Engineer: The target is a DUF2384 domain-containing protein, with this sequence: MPAPDDDHIKRDQLPLSMAEDLADVLDLTDKEMATILTISIRTYHRLKQKGLLNPVASERLLMLKDLAEYGLEVFEDQSNFNEWLRFPLQELSNNSPLNLLDTATGIARIKTILGRIDYGVFS

The starting minibinder is: MKEKPLTPEELKEVEKEIAEKLKEAEGKKLSPALKITIALHEEEFEARGADIARAFLRFLKKILQ

Folding the sequences together gives this model.
Amino acid sequence: MPAPDDDHIKRDQLPLSMAEDLADVLDLTDKEMATILTISIRTYHRLKQKGLLNPVASERLLMLKDLAEYGLEVFEDQSNFNEWLRFPLQELSNNSPLNLLDTATGIARIKTILGRIDYGVFS
Amino acid sequence: MKEKPLTPEELKEVEKEIAEKLKEAEGKKLSPALKITIALHEEEFEARGADIARAFLRFLKKILQ
């Protein structure tokens, strides 16, 4: 027998603690995480009280987690990856990779750049 | 917060520090990905000079700690 309605209805919601753990890995402030999740800082703090992200923020968090796992694999060092995330690139119109993580298109673009670094193919 | 433009004297000091950090990096065992990244960021610095000099120095200092 499936559990009561809560489990069946809320399949796409992730725990807020997953966002907090990922923010620690990426050295993100609450404001930065909220921006990436496409919610206001006030909403992010309110969701901390509830312990669950909404479905859209949860989907974005999974995309960010996938990117972070790849970046950590490529750099083999959390600190070095985080410094790379914050360096402005001419290819990104002088934005850092971190500045592009608030859109799905931006996340995909940063994954592509990581791939070039991973395989030694430049820009 | 936008950083102030470097004066010519400040730029020369930053460039000297960059050269010192790049030499220090040559003496360290760095991962291939990080070596590639340093080379790419150095190209950015060579192309943009003063506009990115502080950011490049900050990056070098952090990765060499």
């Amino acid at each position: 027998m499936p559990a009561p309605d809560d489990d069946h209805i809320k399949r796409d919601q992730l725990p807020l603690s997953m966002a907090e753990d990922l923010a620690d890995v990426l050295d993100l402030t609450d404001k930065e995480m909220a921006t990436i999740l496409t919610i206001s800082i006030r909403t992010y703090h309110r969701l901390k009280q509830k312990g669950l992200l909404n479905p859209v923020a949860s989907e974005r968090l999974l995309m960010l987690k996938d990117l972070a796992e790849y970046g950590l694999e490529v750099f083999e060092d959390q600190s070095n990856f985080n410094e790379w995330l914050r360096f402005p690139l001419q290819e990104l119109s002088n934005n850092s990779p971190l500045n592009l993580l608030d859109t799905a298109t931006g996340i995909a673009r940063i994954k592509t750049i990581l791939g070039r670094i991973d395989y030694g193919v430049f820009s | 917060m936008k950083e102030k433009p470097l004066t010519p004297e400040e730029l020369k000091e930053v460039e000297k520090e960059i050269a010192e950090k790049l030499k220090e990096a040559e003496g360290k065992k760095l991962s291939p990905a990080l070596k590639i990244t340093i080379a790419l960021h150095e190209e950015e610095f060579e192309a943009r000079g003063a506009d990115i000099a502080r950011a490049f120095l900050r990056f070098l200092k952090k990765i060499l700690q």

All structures and binding effects here are predicted by computation rather than measured in a laboratory.

The first mutant changes binder Ala33 to Val and Arg48 to Leu, both in helix 2. How does it fare?

Analyst: It ranks lower than the start, which remains the baseline. Valine adds a branched side chain that suits a helix less well than alanine, and leucine removes a positive charge. Neither design has a reliable placement on the target, so contacts cannot explain the drop.

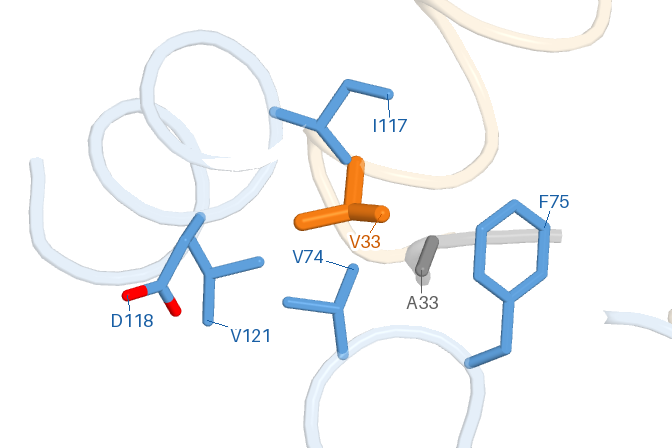
Binder Ala33 to Val, with the old side chain in gray, the new one in orange, and target residues including Val74, Phe75 and Val121 in blue. Dashes in these pictures mark polar contacts in a single prediction; some don't hold up in repeat predictions, and the text doesn't count them.

Engineer: What about binder Val14 to Ile in helix 1, Leu34 to Val and Leu40 to Gln in helix 2, and Ile52 to Ala in helix 3?

Analyst: That mutant comes out behind. Apart from the larger isoleucine at 14, these swaps reduce the binder's hydrophobic surface, which might cost it packing. Its position on the target is still uncertain, and no single swap can be blamed.

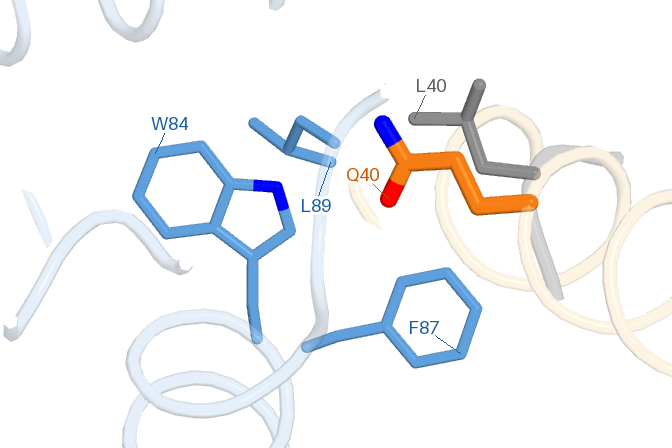
Binder Leu40 to Gln, with the designs superimposed, near target Trp84, Phe87 and Leu89.

Engineer: And binder Glu42 to Arg alone, in helix 2?

Analyst: It is expected to be a far stronger binder, and it becomes the baseline. The swap turns a negative side chain positive, yet Arg42 makes no consistent contact with the target, so direct contacts don't account for the gain. A better charge balance, within the binder or toward the target, is one possibility.

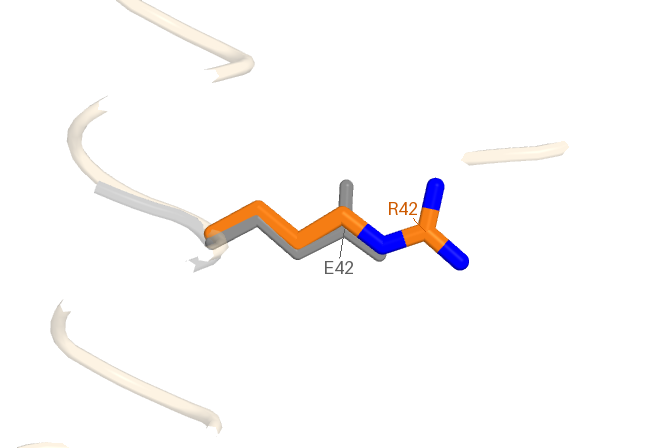
Binder Glu42 to Arg, with no target residue near enough to be drawn.

Engineer: With Arg42 in place, the binder gets Leu11 to Tyr in helix 1, Ile36 to Asp and Thr37 to Ala in helix 2, and Ile63 to Val in helix 3. What happens?

Analyst: This mutant ranks higher, and all four swaps enter the baseline. Binder Ile36 lies against target Gly120 and Val121. Its replacement, Asp36, meets target Ile117, Gly120, Phe122 and Ser123, hydrogen bonding to the backbone of the last two and to the serine side chain. A carboxylate is well suited to accepting such bonds.

Binder Ala37 settles against target Phe75, which threonine only grazes, and binder Val63 rests on target Asn80 and Glu83, where isoleucine just brushes Asn80. The smaller side chains may let the helices approach more closely. Binder Tyr11, like the leucine before it, has no lasting target contact. Elsewhere, binder Ala39 gains target Phe122 and Ser123, and binder Leu40 gains target Leu89, while binder Pro32 loses target Val121. The credit belongs to the swaps as a group.

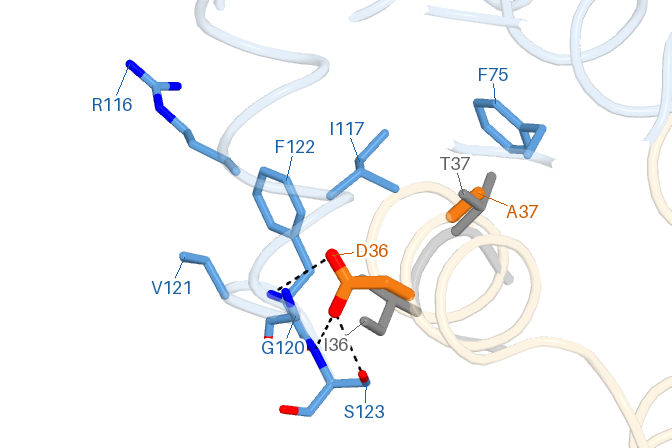
Binder Ile36 to Asp and Thr37 to Ala, with target residues including Phe75, Ile117, Phe122 and Ser123.

Engineer: How does the binder respond to Ala39 to Lys in helix 2, paired with Ala55 to Tyr in helix 3?

Analyst: It falls far behind in the prediction. In the baseline, binder Ala39 sits against target Phe122 and Ser123, and binder Ala55 against target Phe87. Both swaps put a large side chain where a methyl group already reaches the target, and the mutant cannot be placed reliably. Crowding at either site is plausible.

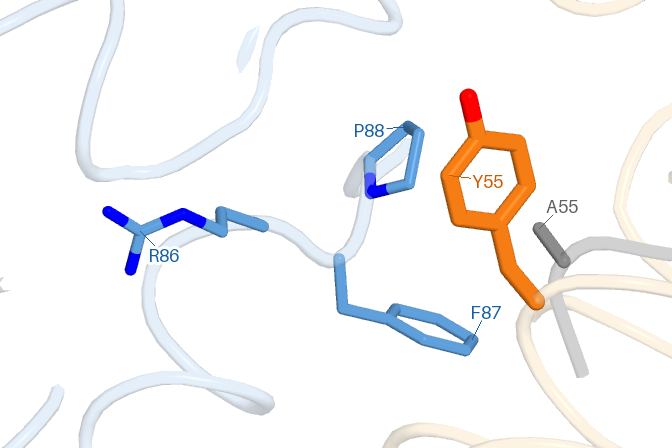
Binder Ala55 to Tyr beside target Arg86, Phe87 and Pro88.

Engineer: What does binder Ala55 to Tyr do by itself?

Analyst: It ranks far lower too, so this swap is enough to do the damage. Alanine's contact with target Phe87 gives way to an uncertain binding arrangement. The likely reading is that alanine leaves room for that loop's aromatic ring, while tyrosine competes for the space.

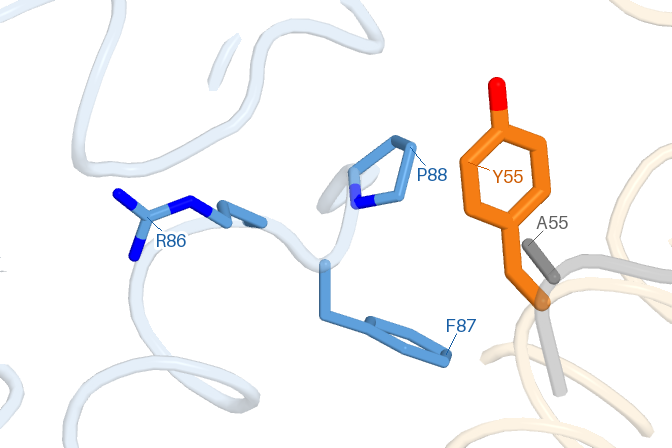
Binder Ala55 to Tyr, with target Arg86, Phe87 and Pro88 drawn.

Engineer: Suppose binder Ala55 to Tyr comes with Lys35 to Arg, in helix 2.

Analyst: The prediction is again a much weaker binder. Binder Lys35 only skims target Ser123, and arginine preserves its charge. With no dependable placement for the mutant, arginine's own effect is unknown, but it does not rescue the tyrosine. The baseline keeps Lys35 and Ala55.

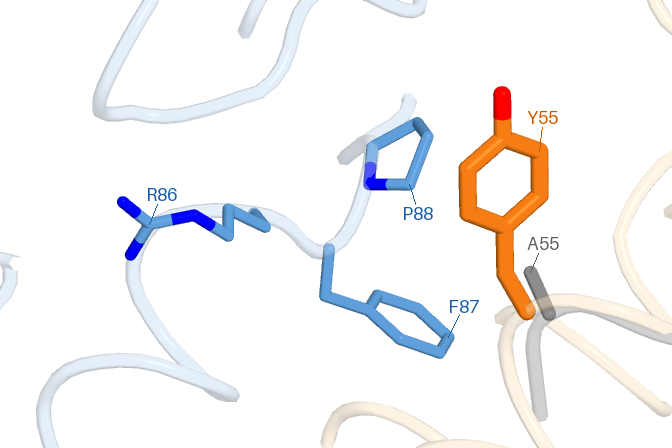
Target Arg86, Phe87 and Pro88 around the binder swap Ala55 to Tyr.

Engineer: One turn further along helix 3, what about binder Phe59 to Val?

Analyst: That comes out far behind. Binder Phe59 spans target Glu83 and Phe87, whereas the valine mutant has no well-defined position. Valine is probably too short to cover the same surface, and it is also less comfortable in a helix.

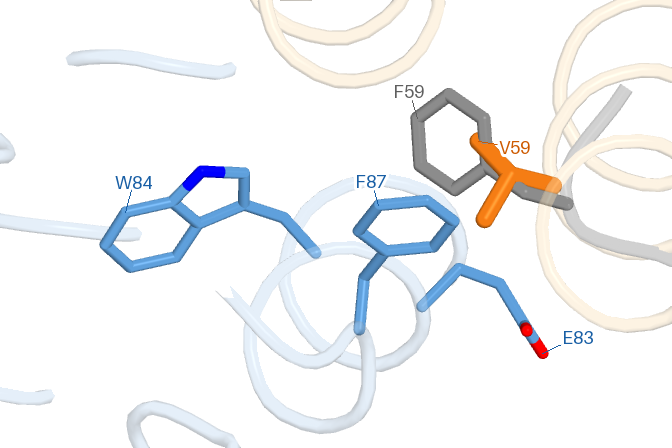
Binder Phe59 to Val, with the designs superimposed, near target Glu83, Trp84 and Phe87.

Engineer: And binder Ala39 to Lys on its own?

Analyst: It ranks far below the baseline. Alanine's contacts with target Phe122 and Ser123 disappear, and lysine finds no stable partner. The effect spreads to binder Asp36, which loses target Gly120 and its hydrogen bonds to the backbone of Phe122 and Ser123. The long, charged side chain may displace the end of the target chain.

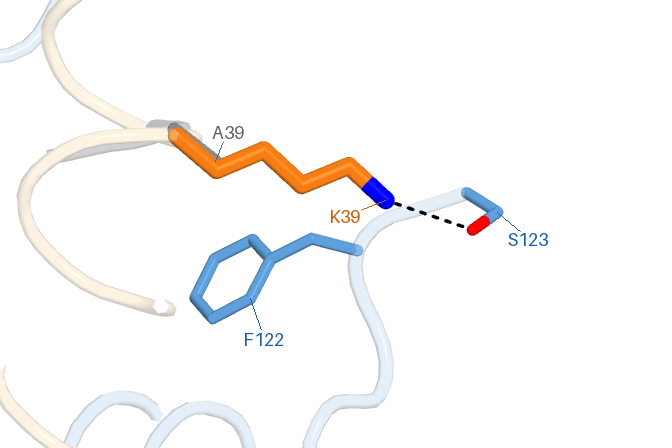
Binder Ala39 to Lys beside target Phe122 and Ser123.

Engineer: Next is binder Glu44 to Asp in helix 2, with Ile52 to Val, Phe56 to Tyr and Lys62 to Met in helix 3. Where does that land?

Analyst: Far behind in the prediction. In the baseline, binder Glu44, Ile52 and Phe56 all touch target Phe87. The glutamate also reaches target Leu89 and Gln90, hydrogen bonding to the latter's backbone, while binder Lys62 lies against target Glu83. The swaps shorten two side chains, add a hydroxyl and remove a positive charge beside an acidic residue. Any of these could matter, but the mutant's placement is unresolved and their effects can't be separated.

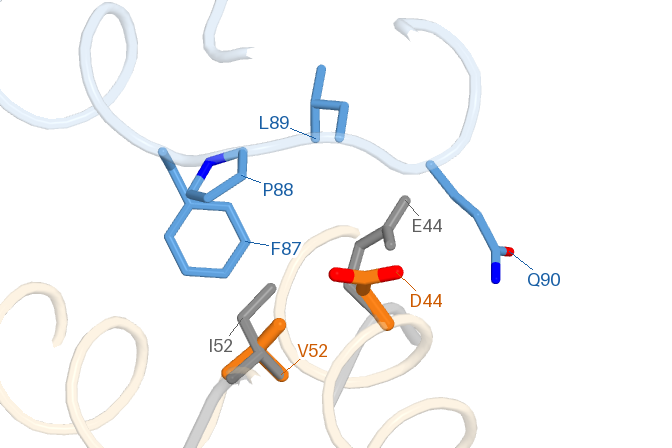
Binder Glu44 to Asp and Ile52 to Val, with the designs superimposed, near target Phe87, Pro88, Leu89 and Gln90.

Engineer: What if helix 2 of the binder takes Asp36 to Ile, restoring the starting residue, along with Leu40 to Gln?

Analyst: The pair comes out ahead in the prediction and joins the baseline. Binder Ile36 gives up aspartate's hydrogen bonds but covers target Ile117, Gly120 and Val121, a nonpolar stretch of helix where glycine leaves room for a hydrophobic side chain. Binder Pro32 regains target Val121, while binder Ala39 loses target Phe122 and Ser123.

At binder position 40, leucine's contacts with target Leu89 and Phe122 give way to glutamine's faint touch on target Ile117. Better packing against the target helix may outweigh these losses, though neither swap is isolated.

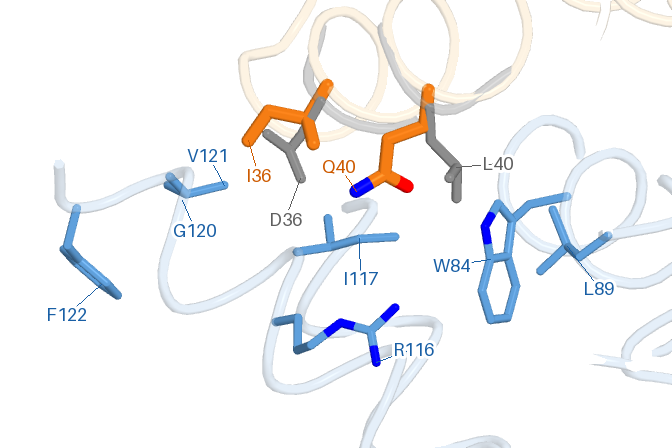
Binder Asp36 to Ile and Leu40 to Gln, with target residues including Leu89, Ile117, Gly120, Val121 and Phe122.

Engineer: From there, how about binder Ile36 to Leu together with Phe59 to Val?

Analyst: A far weaker binder is expected. The baseline has binder Ile36 on that nonpolar patch and binder Phe59 on target Glu83, while the mutant has no trustworthy fit. Phe59 to Val alone ranks far lower on the previous baseline and could explain this drop, so we learn little about leucine at 36.

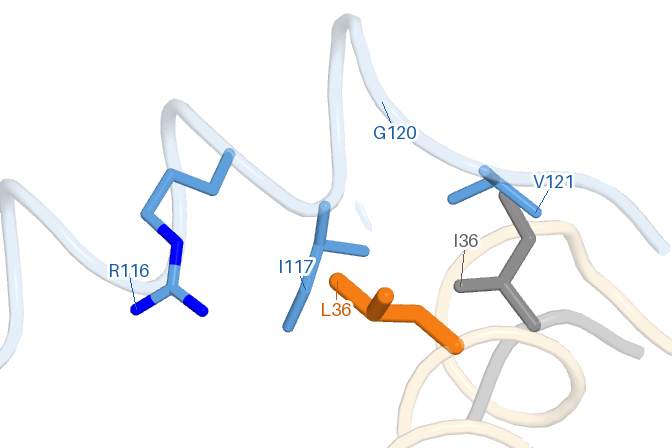
Binder Ile36 to Leu near target Arg116, Ile117, Gly120 and Val121.

Engineer: Another mutant combines binder Ser31 to Tyr, in the loop before helix 2, with Glu44 to His, Ala55 to Met and Phe56 to His. How does it rank?

Analyst: Much lower. Binder Ser31 makes only glancing contact with target Phe75, and the other three positions all meet target Phe87. Methionine at 55 may crowd that ring, as tyrosine seems to, while the histidines replace a flexible carboxylate and a hydrophobic ring. The modelled complex is too uncertain to single out a cause.

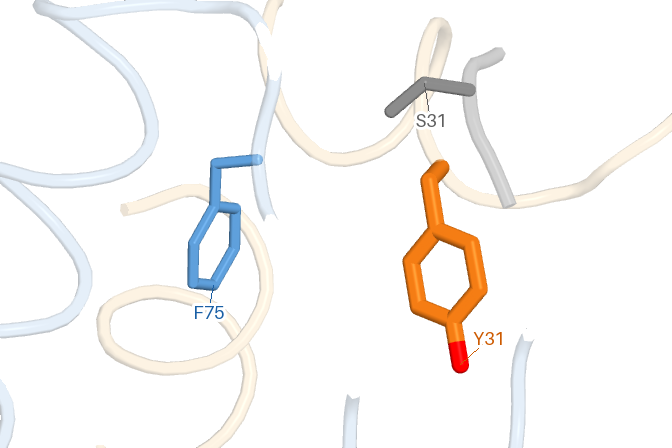
Binder Ser31 to Tyr, with the designs superimposed, beside target Phe75.

Engineer: What about just Glu44 to Gln in the binder?

Analyst: It comes out behind, so glutamate stays. Glutamine is similar in length but neutral. It retains contact with target Leu89 and Gln90, keeps the backbone hydrogen bond to Gln90 and adds one to the backbone of target Pro88. However, it loses target Phe87, and binder Ile52 loses target Pro88. The added bond apparently doesn't make up for the lost packing or charge.

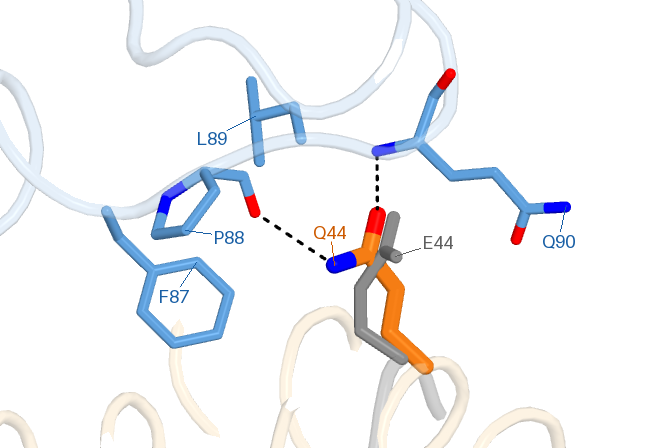
Binder Glu44 to Gln alongside target Phe87, Pro88, Leu89 and Gln90.

Engineer: And binder Leu34 to Ala, early in helix 2?

Analyst: This mutant is expected to be a much weaker binder. Binder Leu34 rests against target Asn80, and with alanine the binder's position becomes unclear. Leucine's bulk may fill the interface there, support the binder's own fold, or both.

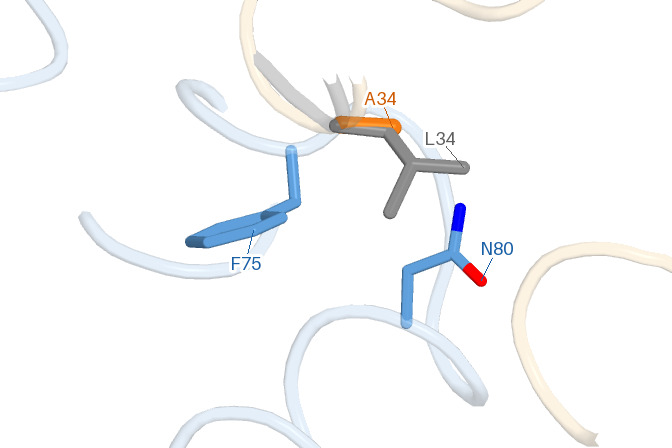
Binder Leu34 to Ala near target Phe75 and Asn80.

Engineer: How do binder Ile36 to Gln and His41 to Ser, both in helix 2, fare together?

Analyst: They rank far lower. Binder Gln36 still meets target Ile117 and Gly120 but no longer Val121. Binder Ser41 touches target Phe87, as histidine does, though with a smaller side chain. Binder Gln40 even gains a hydrogen bond to target Trp84 and contact with target Leu89. Poorer coverage of nonpolar surface at either swapped position may outweigh those gains.

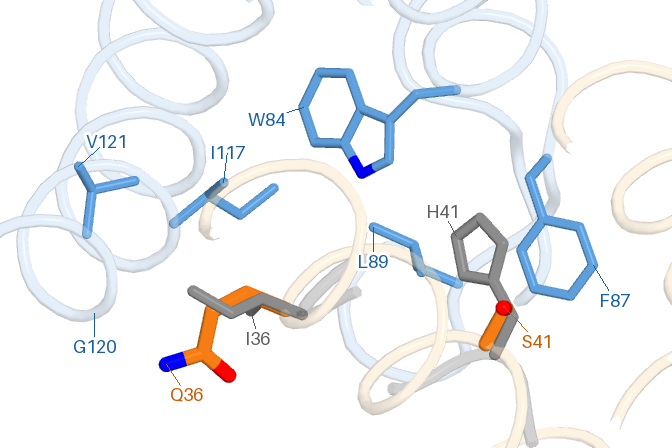
Binder Ile36 to Gln and His41 to Ser, with target residues including Trp84, Phe87, Ile117 and Val121.

Engineer: Which design is best overall?

Analyst: The baseline carrying Leu11 to Tyr, Thr37 to Ala, Leu40 to Gln, Glu42 to Arg and Ile63 to Val, with position 36 back at isoleucine. It ranks far higher than the start, and its interface is predicted with confidence. Its sequence is: MKEKPLTPEEYKEVEKEIAEKLKEAEGKKLSPALKIAIAQHREEFEARGADIARAFLRFLKKVLQ

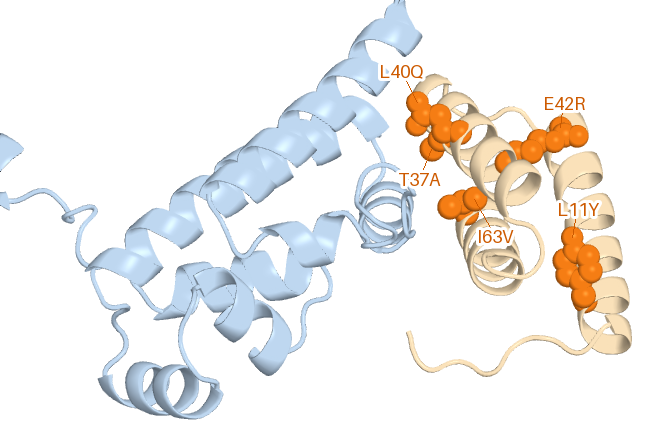
The whole final complex, with the target in pale blue, the binder in pale orange and side chains that differ from the start as orange spheres.

Engineer: So what does this target want from a binder?

Analyst: The predictions favor a close fit around target Phe87, supplied by binder His41, Glu44, Ile52, Ala55 and Phe56. Position 55 does best small, and at 44 glutamate, bonded to the backbone of target Gln90, beats glutamine. Binder Arg48 adds a hydrogen bond to target Asn94.

They also favor nonpolar side chains early in helix 2: binder Pro32 and Ile36 at the patch around target Val121, small Ala33 and Ala37 against target Phe75, and bulky Leu34 against target Asn80. In helix 3, the binder's large Phe59, positive Lys62 and compact Val63 cover target Glu83. Binder Arg42 is strongly preferred to glutamate despite lacking a steady contact.

The clearest things to avoid in the binder are tyrosine at 55, shrinking Leu34 or Phe59, and lysine at 39, at least alongside Asp36. Extra hydrogen bonds are no guarantee of stronger predicted binding when close packing is lost.